# Redesigning a minibinder against an XRE-family transcriptional regulator

Our target was a transcriptional regulator with an XRE-family HTH domain, from Bacillales.

Target sequence: MEIHQRIRSYIQDNGMKFNYVAEKSGINTKRFYRLMNGESPISLEEYEKICTGLNVDPGYFFQEKFLVSKKLSVKSA

Starting minibinder: NNLLELSEEELQIAAFYVIIFVRRKLKDGLSKKKEELIKKYAEEFKEELRNNPELIFNMKEKAEEVLKKV

Structure prediction before any mutation:
């Protein structure tokens, strides 16, 4: 699961709007949509801003639940 | 057969995690010298992750270790 997909899933699963999260993160809304769609890489500064805006620890998106598909994919091959 | 592989993006963010964790804990105690040391330890962690990707699940423990060193 790509990092932008992990973040997008968190936002959607919590019923948040992208415009709201962009505002909370201090990121331009059009830029934020591009980041969530994987159209541009997320910078380190943007990653920190997004985690702050979501009120989650920066390590949240590196929990095993987000990396399990990488492990399971390797095992099923 | 490596069960877990980390991208360069993931490696960079993991090193950055260590930096922001320690910065946030130090707050007013952060100095230029401490910031340089934190970056050094974060770079070391990134290299450790290249060789042992499973350490990604221990990022907080690593960041706590770095905090004690600075």
């Amino acid at each position: 699961m790509e990092i932008h997909q992990r973040i997008r899933s968190y936002i959607q699963d919590n019923g948040m709007k992208f415009n709201y999260v962009a505002e909370k993160s201090g990121i331009n809304t059009k830029r934020f949509y591009r980041l969530m769609n994987g159209e541009s890489p997320i910078s380190l500064e943007e990653y920190e801003k997004i985690c702050t805006g979501l009120n989650v620890d920066p390590g949240y998106f590196f929990q095993e639940k987000f990396l399990v598909s990488k492990k399971l994919s390797v095992k099923s091959a | 057969n490596n069960l877990l592989e980390l991208s360069e993006e993931e490696l960079q963010i993991a090193a950055f995690y260590v930096i922001i964790f320690v910065r946030r804990k130090l707050k007013d105690g952060l100095s230029k010298k401490k910031e340089e040391l934190i970056k050094k330890y974060a770079e070391e962690f990134k290299e450790e992750l290249r060789n042992n990707p499973e350490l990604i699940f221990n990022m907080k423990e690593k960041a706590e270790e770095v905090l004690k060193k600075v």

Nothing here was measured at the bench: the structures and all effects on binding were predicted by a model.

## Helix 1 and the target's Pro58 and Phe62

We began on the binder's first helix with p.Tyr17Ala, which was predicted to bind more tightly. The tyrosine had rested against the target's Pro58 and Gly59, whereas alanine reached only Pro58. But one turn along the helix, the binder's Phe21 now settled onto target Asp57, Pro58 and Gly59. Removing one ring apparently made room for another, outweighing a lost salt bridge between binder Arg24 and target Glu48. This became the best design so far.

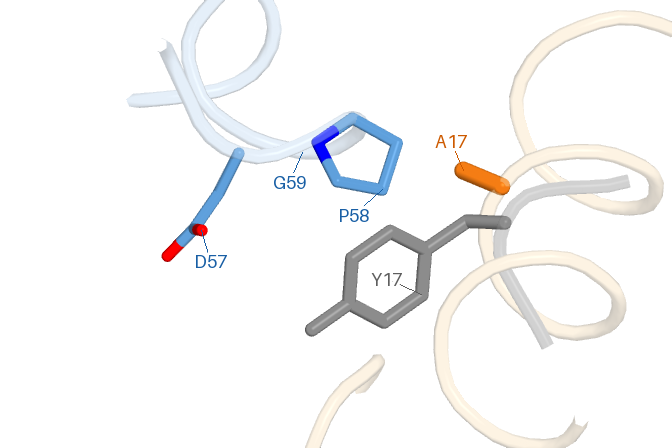
The p.Tyr17Ala site, with the old side chain in gray, the new one in orange, and target Asp57, Pro58 and Gly59 in blue. In every panel, a dashed line is a polar contact in that particular model; a bond that most other predictions lack is treated as absent in the text.

On that background, p.Ile20Asn was expected to be a far weaker binder. Isoleucine had lain against the target's Glu48 and Pro58, and with asparagine the binder could not be placed reliably at all. A small polar amide was probably a poor substitute for a branched hydrocarbon here, since burying it means giving up hydrogen bonds to water.

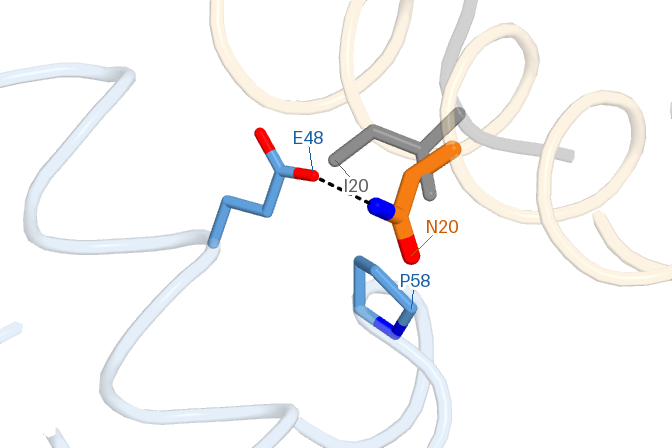
The p.Ile20Asn site beside target Glu48 and Pro58.

The next mutant combined p.Asn2Phe in the N-terminal loop with p.Ile20Arg and p.Phe21Tyr, and it scored far below the best design so far. Again no trustworthy binding pose emerged. You might suspect the loss of Ile20, common to both mutants, but the residues touching target Lys71 and the Pro58 patch had changed too.

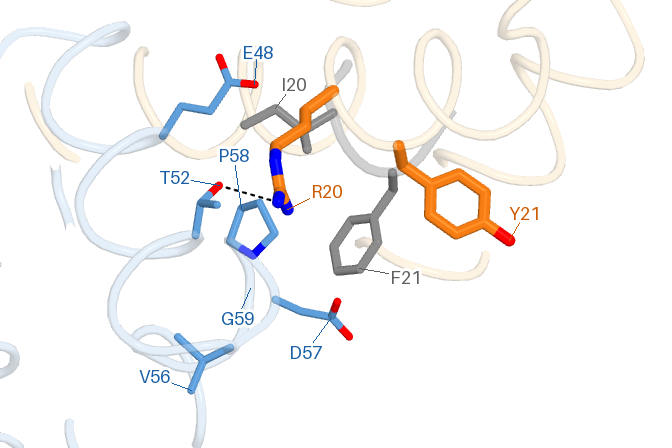
Mutations p.Ile20Arg and p.Phe21Tyr near target Glu48, Thr52 and Val56 through Gly59.

With p.Ala14Met, also on helix 1, the modelled interface deteriorated. Methionine touched the target's Phe62 just as alanine had, but the binder's Met59 lost that ring, and its Phe21 came away from target Pro58 and Gly59. The added bulk seemed to displace neighbors without finding a new partner, and Ala14 stayed.

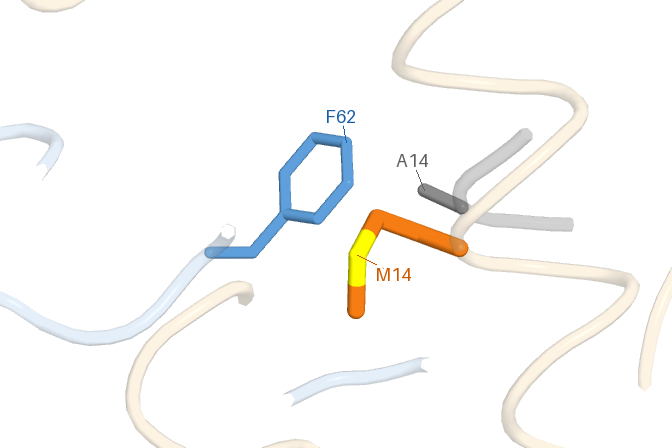
The p.Ala14Met site against target Phe62.

## Helix 1 and the target's Ile3, Arg6 and Leu44

Near the start of helix 1, p.Glu10Asp was predicted to stabilize the complex. Aspartate, one methylene shorter, kept the salt bridge to the target's Arg6 and the contact with its Phe62, but let go of its Ile3. Binder Glu9 picked up that contact, and binder Ile56 met target Leu67. Perhaps the shorter acid held the charge pair while letting its neighbors sit closer. Asp10 was carried forward.

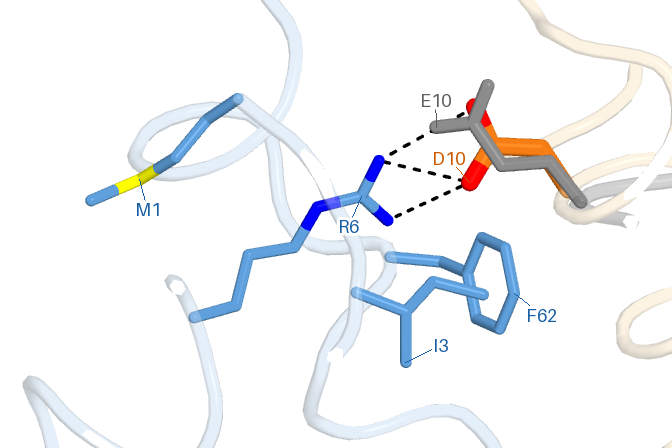
The p.Glu10Asp site with target Ile3, Arg6 and Phe62.

Then came p.Glu9Gly and p.Ala14Leu, with p.Ile56Met on helix 3, a mutant predicted to bind more weakly. Glycine removed an acid lying close to the target's Glu2, but also the contact with its Ile3. Leu14 still touched target Phe62, while binder Met56 and Met59 no longer did, and the whole binder shifted. That echoed the crowding suspected with Met14, although glycine's low helix propensity could also have contributed.

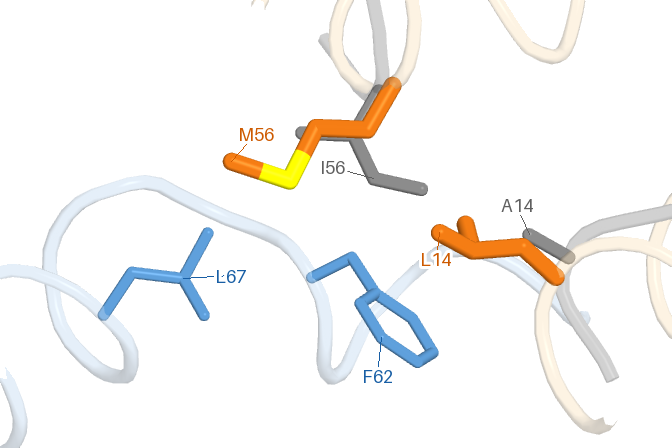
Mutations p.Ile56Met and p.Ala14Leu beside target Phe62 and Leu67.

When p.Ile13His and p.Phe16Tyr arrived together on helix 1, the modelled interface improved. Histidine retained isoleucine's contacts with the target's Ile3, Tyr47 and Phe62, and also reached its Ile42, hydrogen bonding to the backbone as no hydrocarbon side chain could. Tyr16 kept target Leu44 and added Ser43, while the binder's Ile19 and Ile20 closed in on Leu44. We could not divide the credit between the two mutations, and both entered the best design so far.

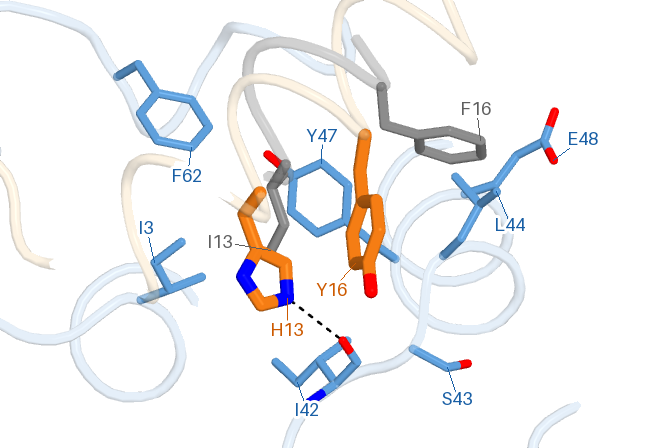
Mutations p.Ile13His and p.Phe16Tyr among target Ile3, Ile42, Ser43, Leu44, Tyr47 and Phe62.

## The target's acidic edges and C-terminal stretch

On helix 3, p.Lys60Arg was predicted to destabilize the complex severely. Both side chains formed a salt bridge with the target's Asp57. The losses lay over on helix 1, where His13, Tyr16 and Ile19 gave up packing against target Ile42, Ser43 and Leu44, respectively. The local contacts did not explain why so conservative a swap cost so much.

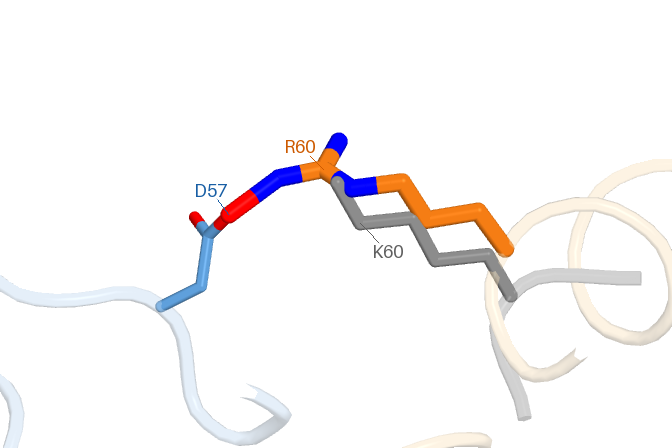
The p.Lys60Arg site opposite target Asp57.

Back on helix 1, p.Glu9Gln scored about level with the best design so far. It removed a negative charge near the target's Glu2, leaving an amide that only grazed that residue and Ile3. Any repulsion there was presumably minor, and Glu9 remained.

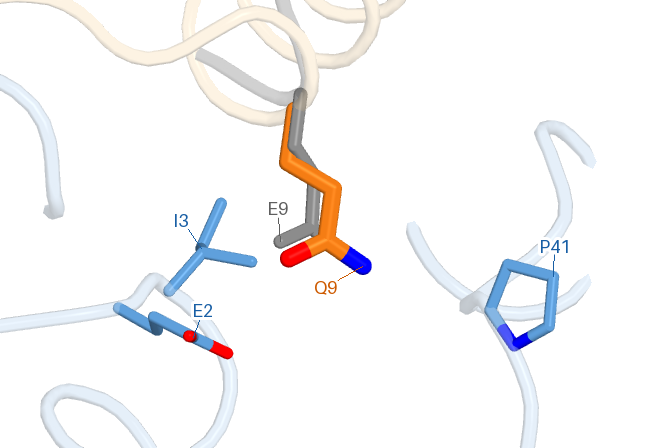
The p.Glu9Gln site near target Glu2, Ile3 and Pro41.

The loop mutations p.Asn1Gln and p.Leu3Tyr, combined with p.Lys60Arg, left predicted binding essentially unchanged. Both original loop residues had merely brushed the target's Lys71. Now Gln1 made a backbone hydrogen bond to it, and Tyr3 leaned on it while pairing backbones with target Ser69. Arg60 again bridged to target Asp57. The loop may have offset a cost of arginine, or that cost may have depended on context. None of the three was kept.

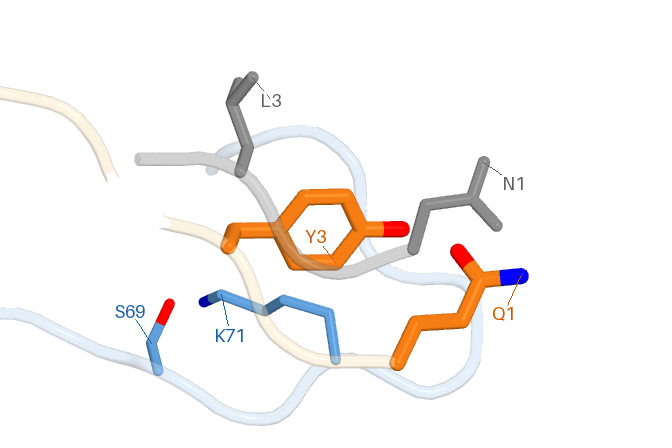
Mutations p.Leu3Tyr and p.Asn1Gln alongside target Ser69 and Lys71.

What about p.Phe21Gln? The modelled interface was about as good as before. Where the ring had covered the target's Asp57, Pro58 and Gly59, glutamine touched Pro58 and hydrogen bonded to Asp57, which lost its salt bridge with binder Lys60. It looked like an even trade, so Phe21 stayed.

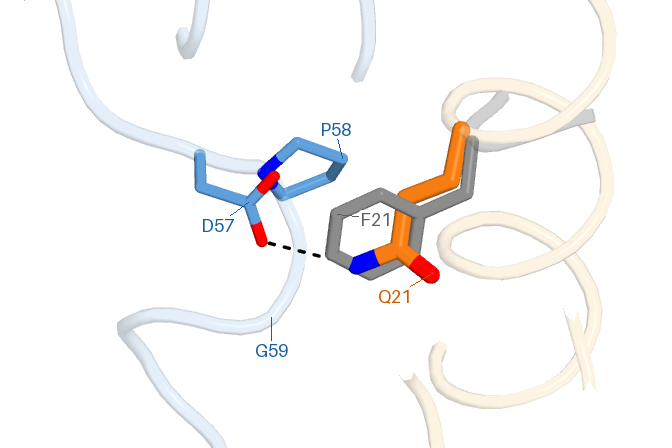
The p.Phe21Gln site over target Asp57, Pro58 and Gly59.

A mutant carrying p.Leu3Tyr, p.Glu35Asp and p.Ile56Val was expected to be a stronger binder. Tyr3 again lay against the target's Lys71 and made the backbone hydrogen bond to its Ser69. Position 35, on helix 2, had no lasting contact with the target in either form, and Val56 kept isoleucine's partners, target Phe62 and Leu67. The better anchored loop was the most visible explanation, although tyrosine was never tested alone. All three mutations went forward.

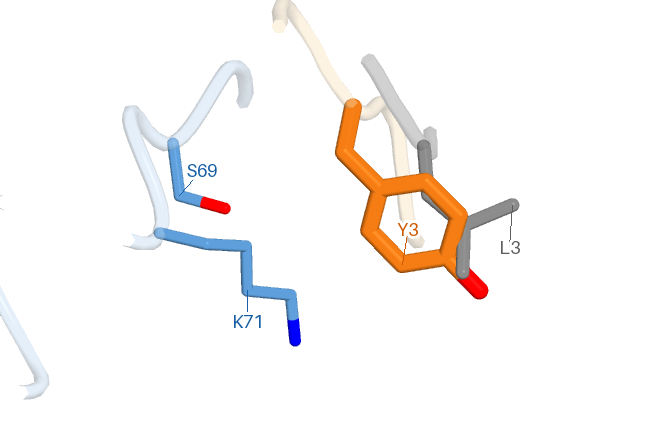
The p.Leu3Tyr site with target Ser69 and Lys71.

Next, p.Tyr3Leu, p.Asp10Glu and p.Tyr16Phe restored three starting residues, and this mutant scored below the best design so far. Leu3 lost its hold on the target, whereas Phe16 kept all of tyrosine's packing partners. Glu10 added a salt bridge to target Lys70 but came close to the like-charged Glu2. Despite new hydrogen bonds nearby, the binder's loop lost its packing on target Leu67 and Val68. The contacts thus pointed toward positions 3 and 10 more than 16.

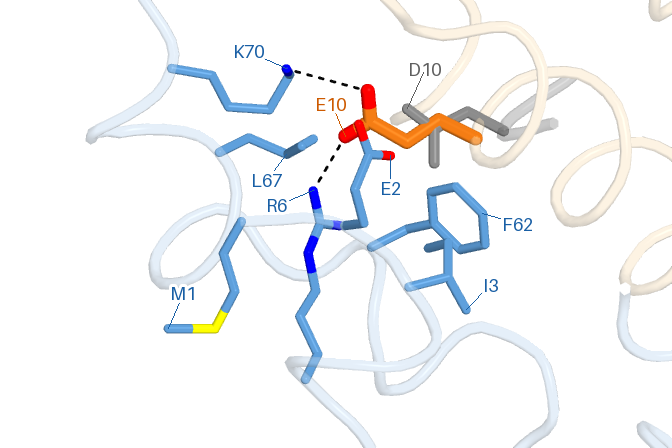
The p.Asp10Glu site among target Glu2, Ile3, Arg6, Leu67 and Lys70.

## Helices 1 and 3 and the N-terminal loop

The mutation p.Phe21Ile made no appreciable difference to predicted binding. Isoleucine kept only the target's Pro58 from the ring's footprint, and binder Lys60 again lost its bridge to target Asp57. As with glutamine, touching the proline appeared to be enough. Phe21 was retained.

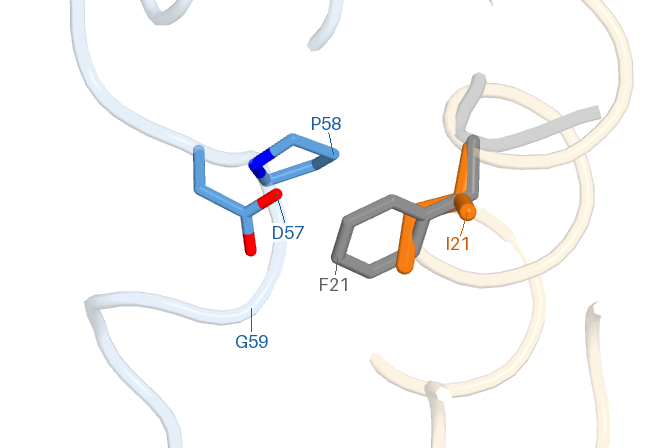
The p.Phe21Ile site beside target Asp57, Pro58 and Gly59.

On its own, p.Asp10Glu was predicted to bind more weakly. Aspartate had paired only with the target's Arg6; glutamate also bridged to its Lys70 and touched its Ile3. But consider the binder's loop: Asn2 left target Val68, Leu6 left target Leu67, and Tyr3 lost its backbone bond to target Ser69. By engaging Lys70, the longer acid may have pulled that stretch out of register. More contacts at one residue had not made a better interface, and Asp10 stayed.

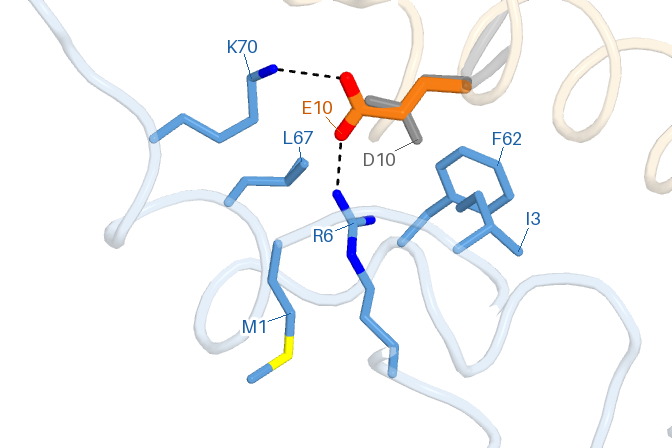
The p.Asp10Glu site facing target Ile3, Arg6, Phe62, Leu67 and Lys70.

With p.Tyr16Ser and p.Phe21Lys, the modelled interface deteriorated sharply. Tyrosine had spanned the target's Ser43, Leu44 and Tyr47. Serine reached only Leu44, from which binder Ile19 and Ile20 both withdrew. Lys21 formed a salt bridge to target Asp57, but binder Lys60 lost its own. Because position 21 had tolerated other changes, the missing ring at 16 seemed the likelier cause.

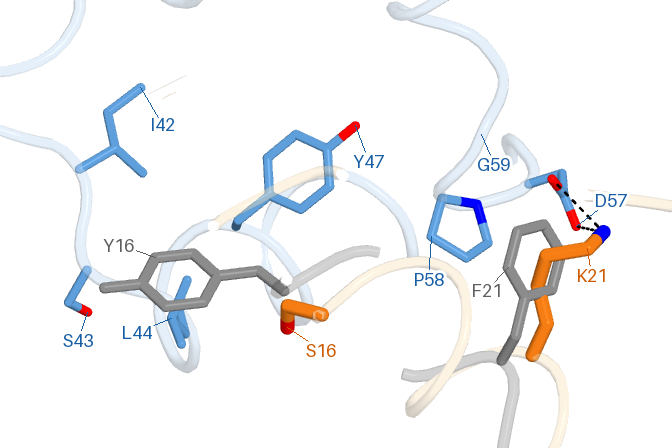
Mutations p.Phe21Lys and p.Tyr16Ser with target Ser43, Leu44, Tyr47, Asp57 and Pro58.

On helix 3, p.Val56Leu was expected to bind about as well as the best design so far. Leucine kept the target's Phe62 and lost its Leu67. Meanwhile the binder's loop exchanged its backbone bond to target Ser69 for others to Lys70 and Leu72, which may have balanced the losses. Val56 remained.

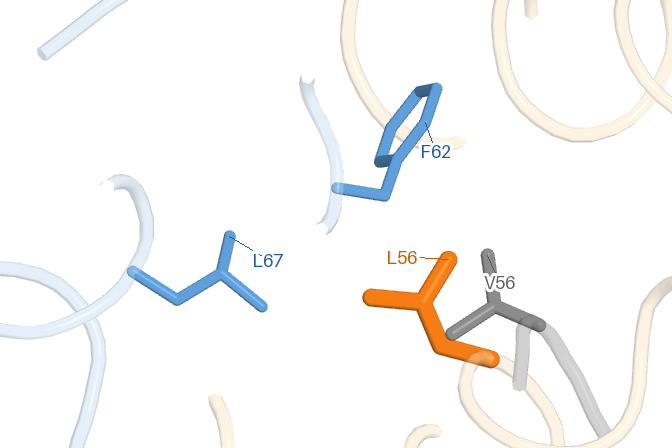
The p.Val56Leu site near target Phe62 and Leu67.

The combination of p.Tyr16Leu, p.Arg23Tyr and p.Met59Tyr was predicted to bind far more weakly. At a stroke it removed the ring over the target's Leu44, the arginine bridging its Glu45 and Glu48, and the methionine against its Phe62. No dependable pose came out, so we could not tell which loss mattered most.

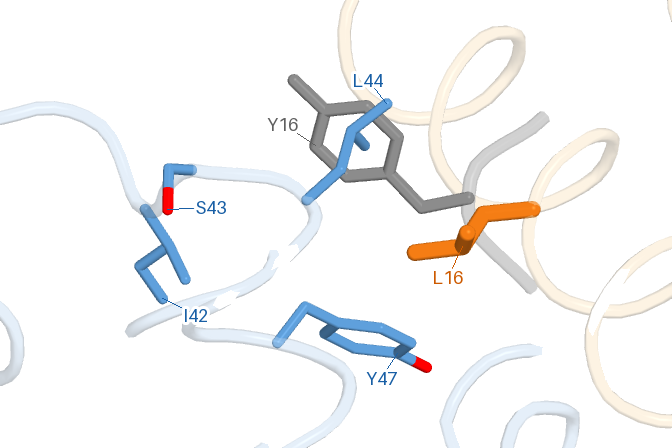
The p.Tyr16Leu site beside target Ile42, Ser43, Leu44 and Tyr47.

In the N-terminal loop, p.Glu5Asp scored roughly the same as the best design so far. Either acid only skimmed the target's Leu67, so there was probably little to gain or lose. The mutation was not kept.

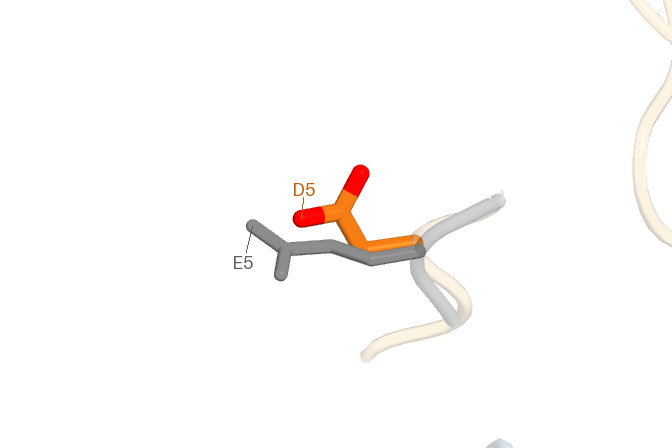
The p.Glu5Asp site, with no target residue close enough to be drawn.

## The interface as a whole

The overall best design carried p.Leu3Tyr, p.Glu10Asp, p.Ile13His, p.Phe16Tyr, p.Tyr17Ala, p.Glu35Asp and p.Ile56Val. It was predicted to bind far more tightly than the starting minibinder, through a confidently modelled interface.

Final sequence: NNYLELSEEDLQHAAYAVIIFVRRKLKDGLSKKKDELIKKYAEEFKEELRNNPELVFNMKEKAEEVLKKV

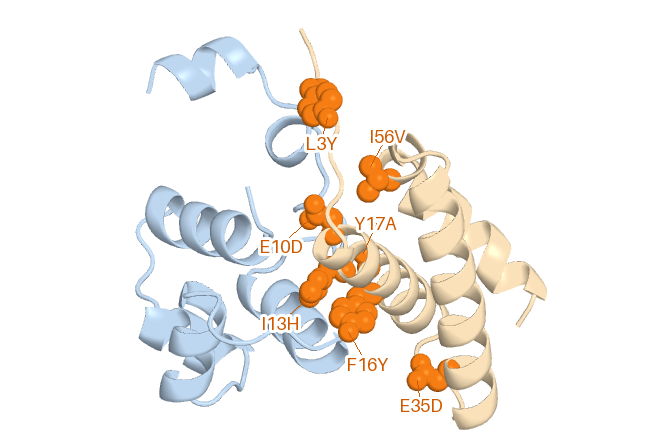
The final complex, with the target in pale blue, the binder in pale orange, and side chains that differ from the start as orange spheres.

So what did this target want? Along helix 1, the predictions favored histidine at 13, reaching the backbone of target Ile42, together with an aromatic ring at 16 and isoleucine at 20 over target Leu44 and Tyr47. Beside those, they favored small residues, alanine at 14 and 17, apparently leaving neighbors room to reach the target's Phe62 and Pro58.

Around that core, they preferred aspartate to glutamate at binder position 10, opposite target Arg6. The best model also paired Arg23 with target Glu45 and Glu48, laid hydrophobic positions 56, 57 and 59 across target Phe62 and Leu67, and ran the Tyr3 loop along target Leu67 to Lys71. Binder positions 5, 9, 21 and 56 tolerated the single substitutions tried.

The predictions argued against bulk at 14, against polar or charged residues at 20 and, less certainly, against losing the ring at 16 or placing arginine at 60. Above all, they favored side chains that fitted their own site while leaving their neighbors' packing largely intact.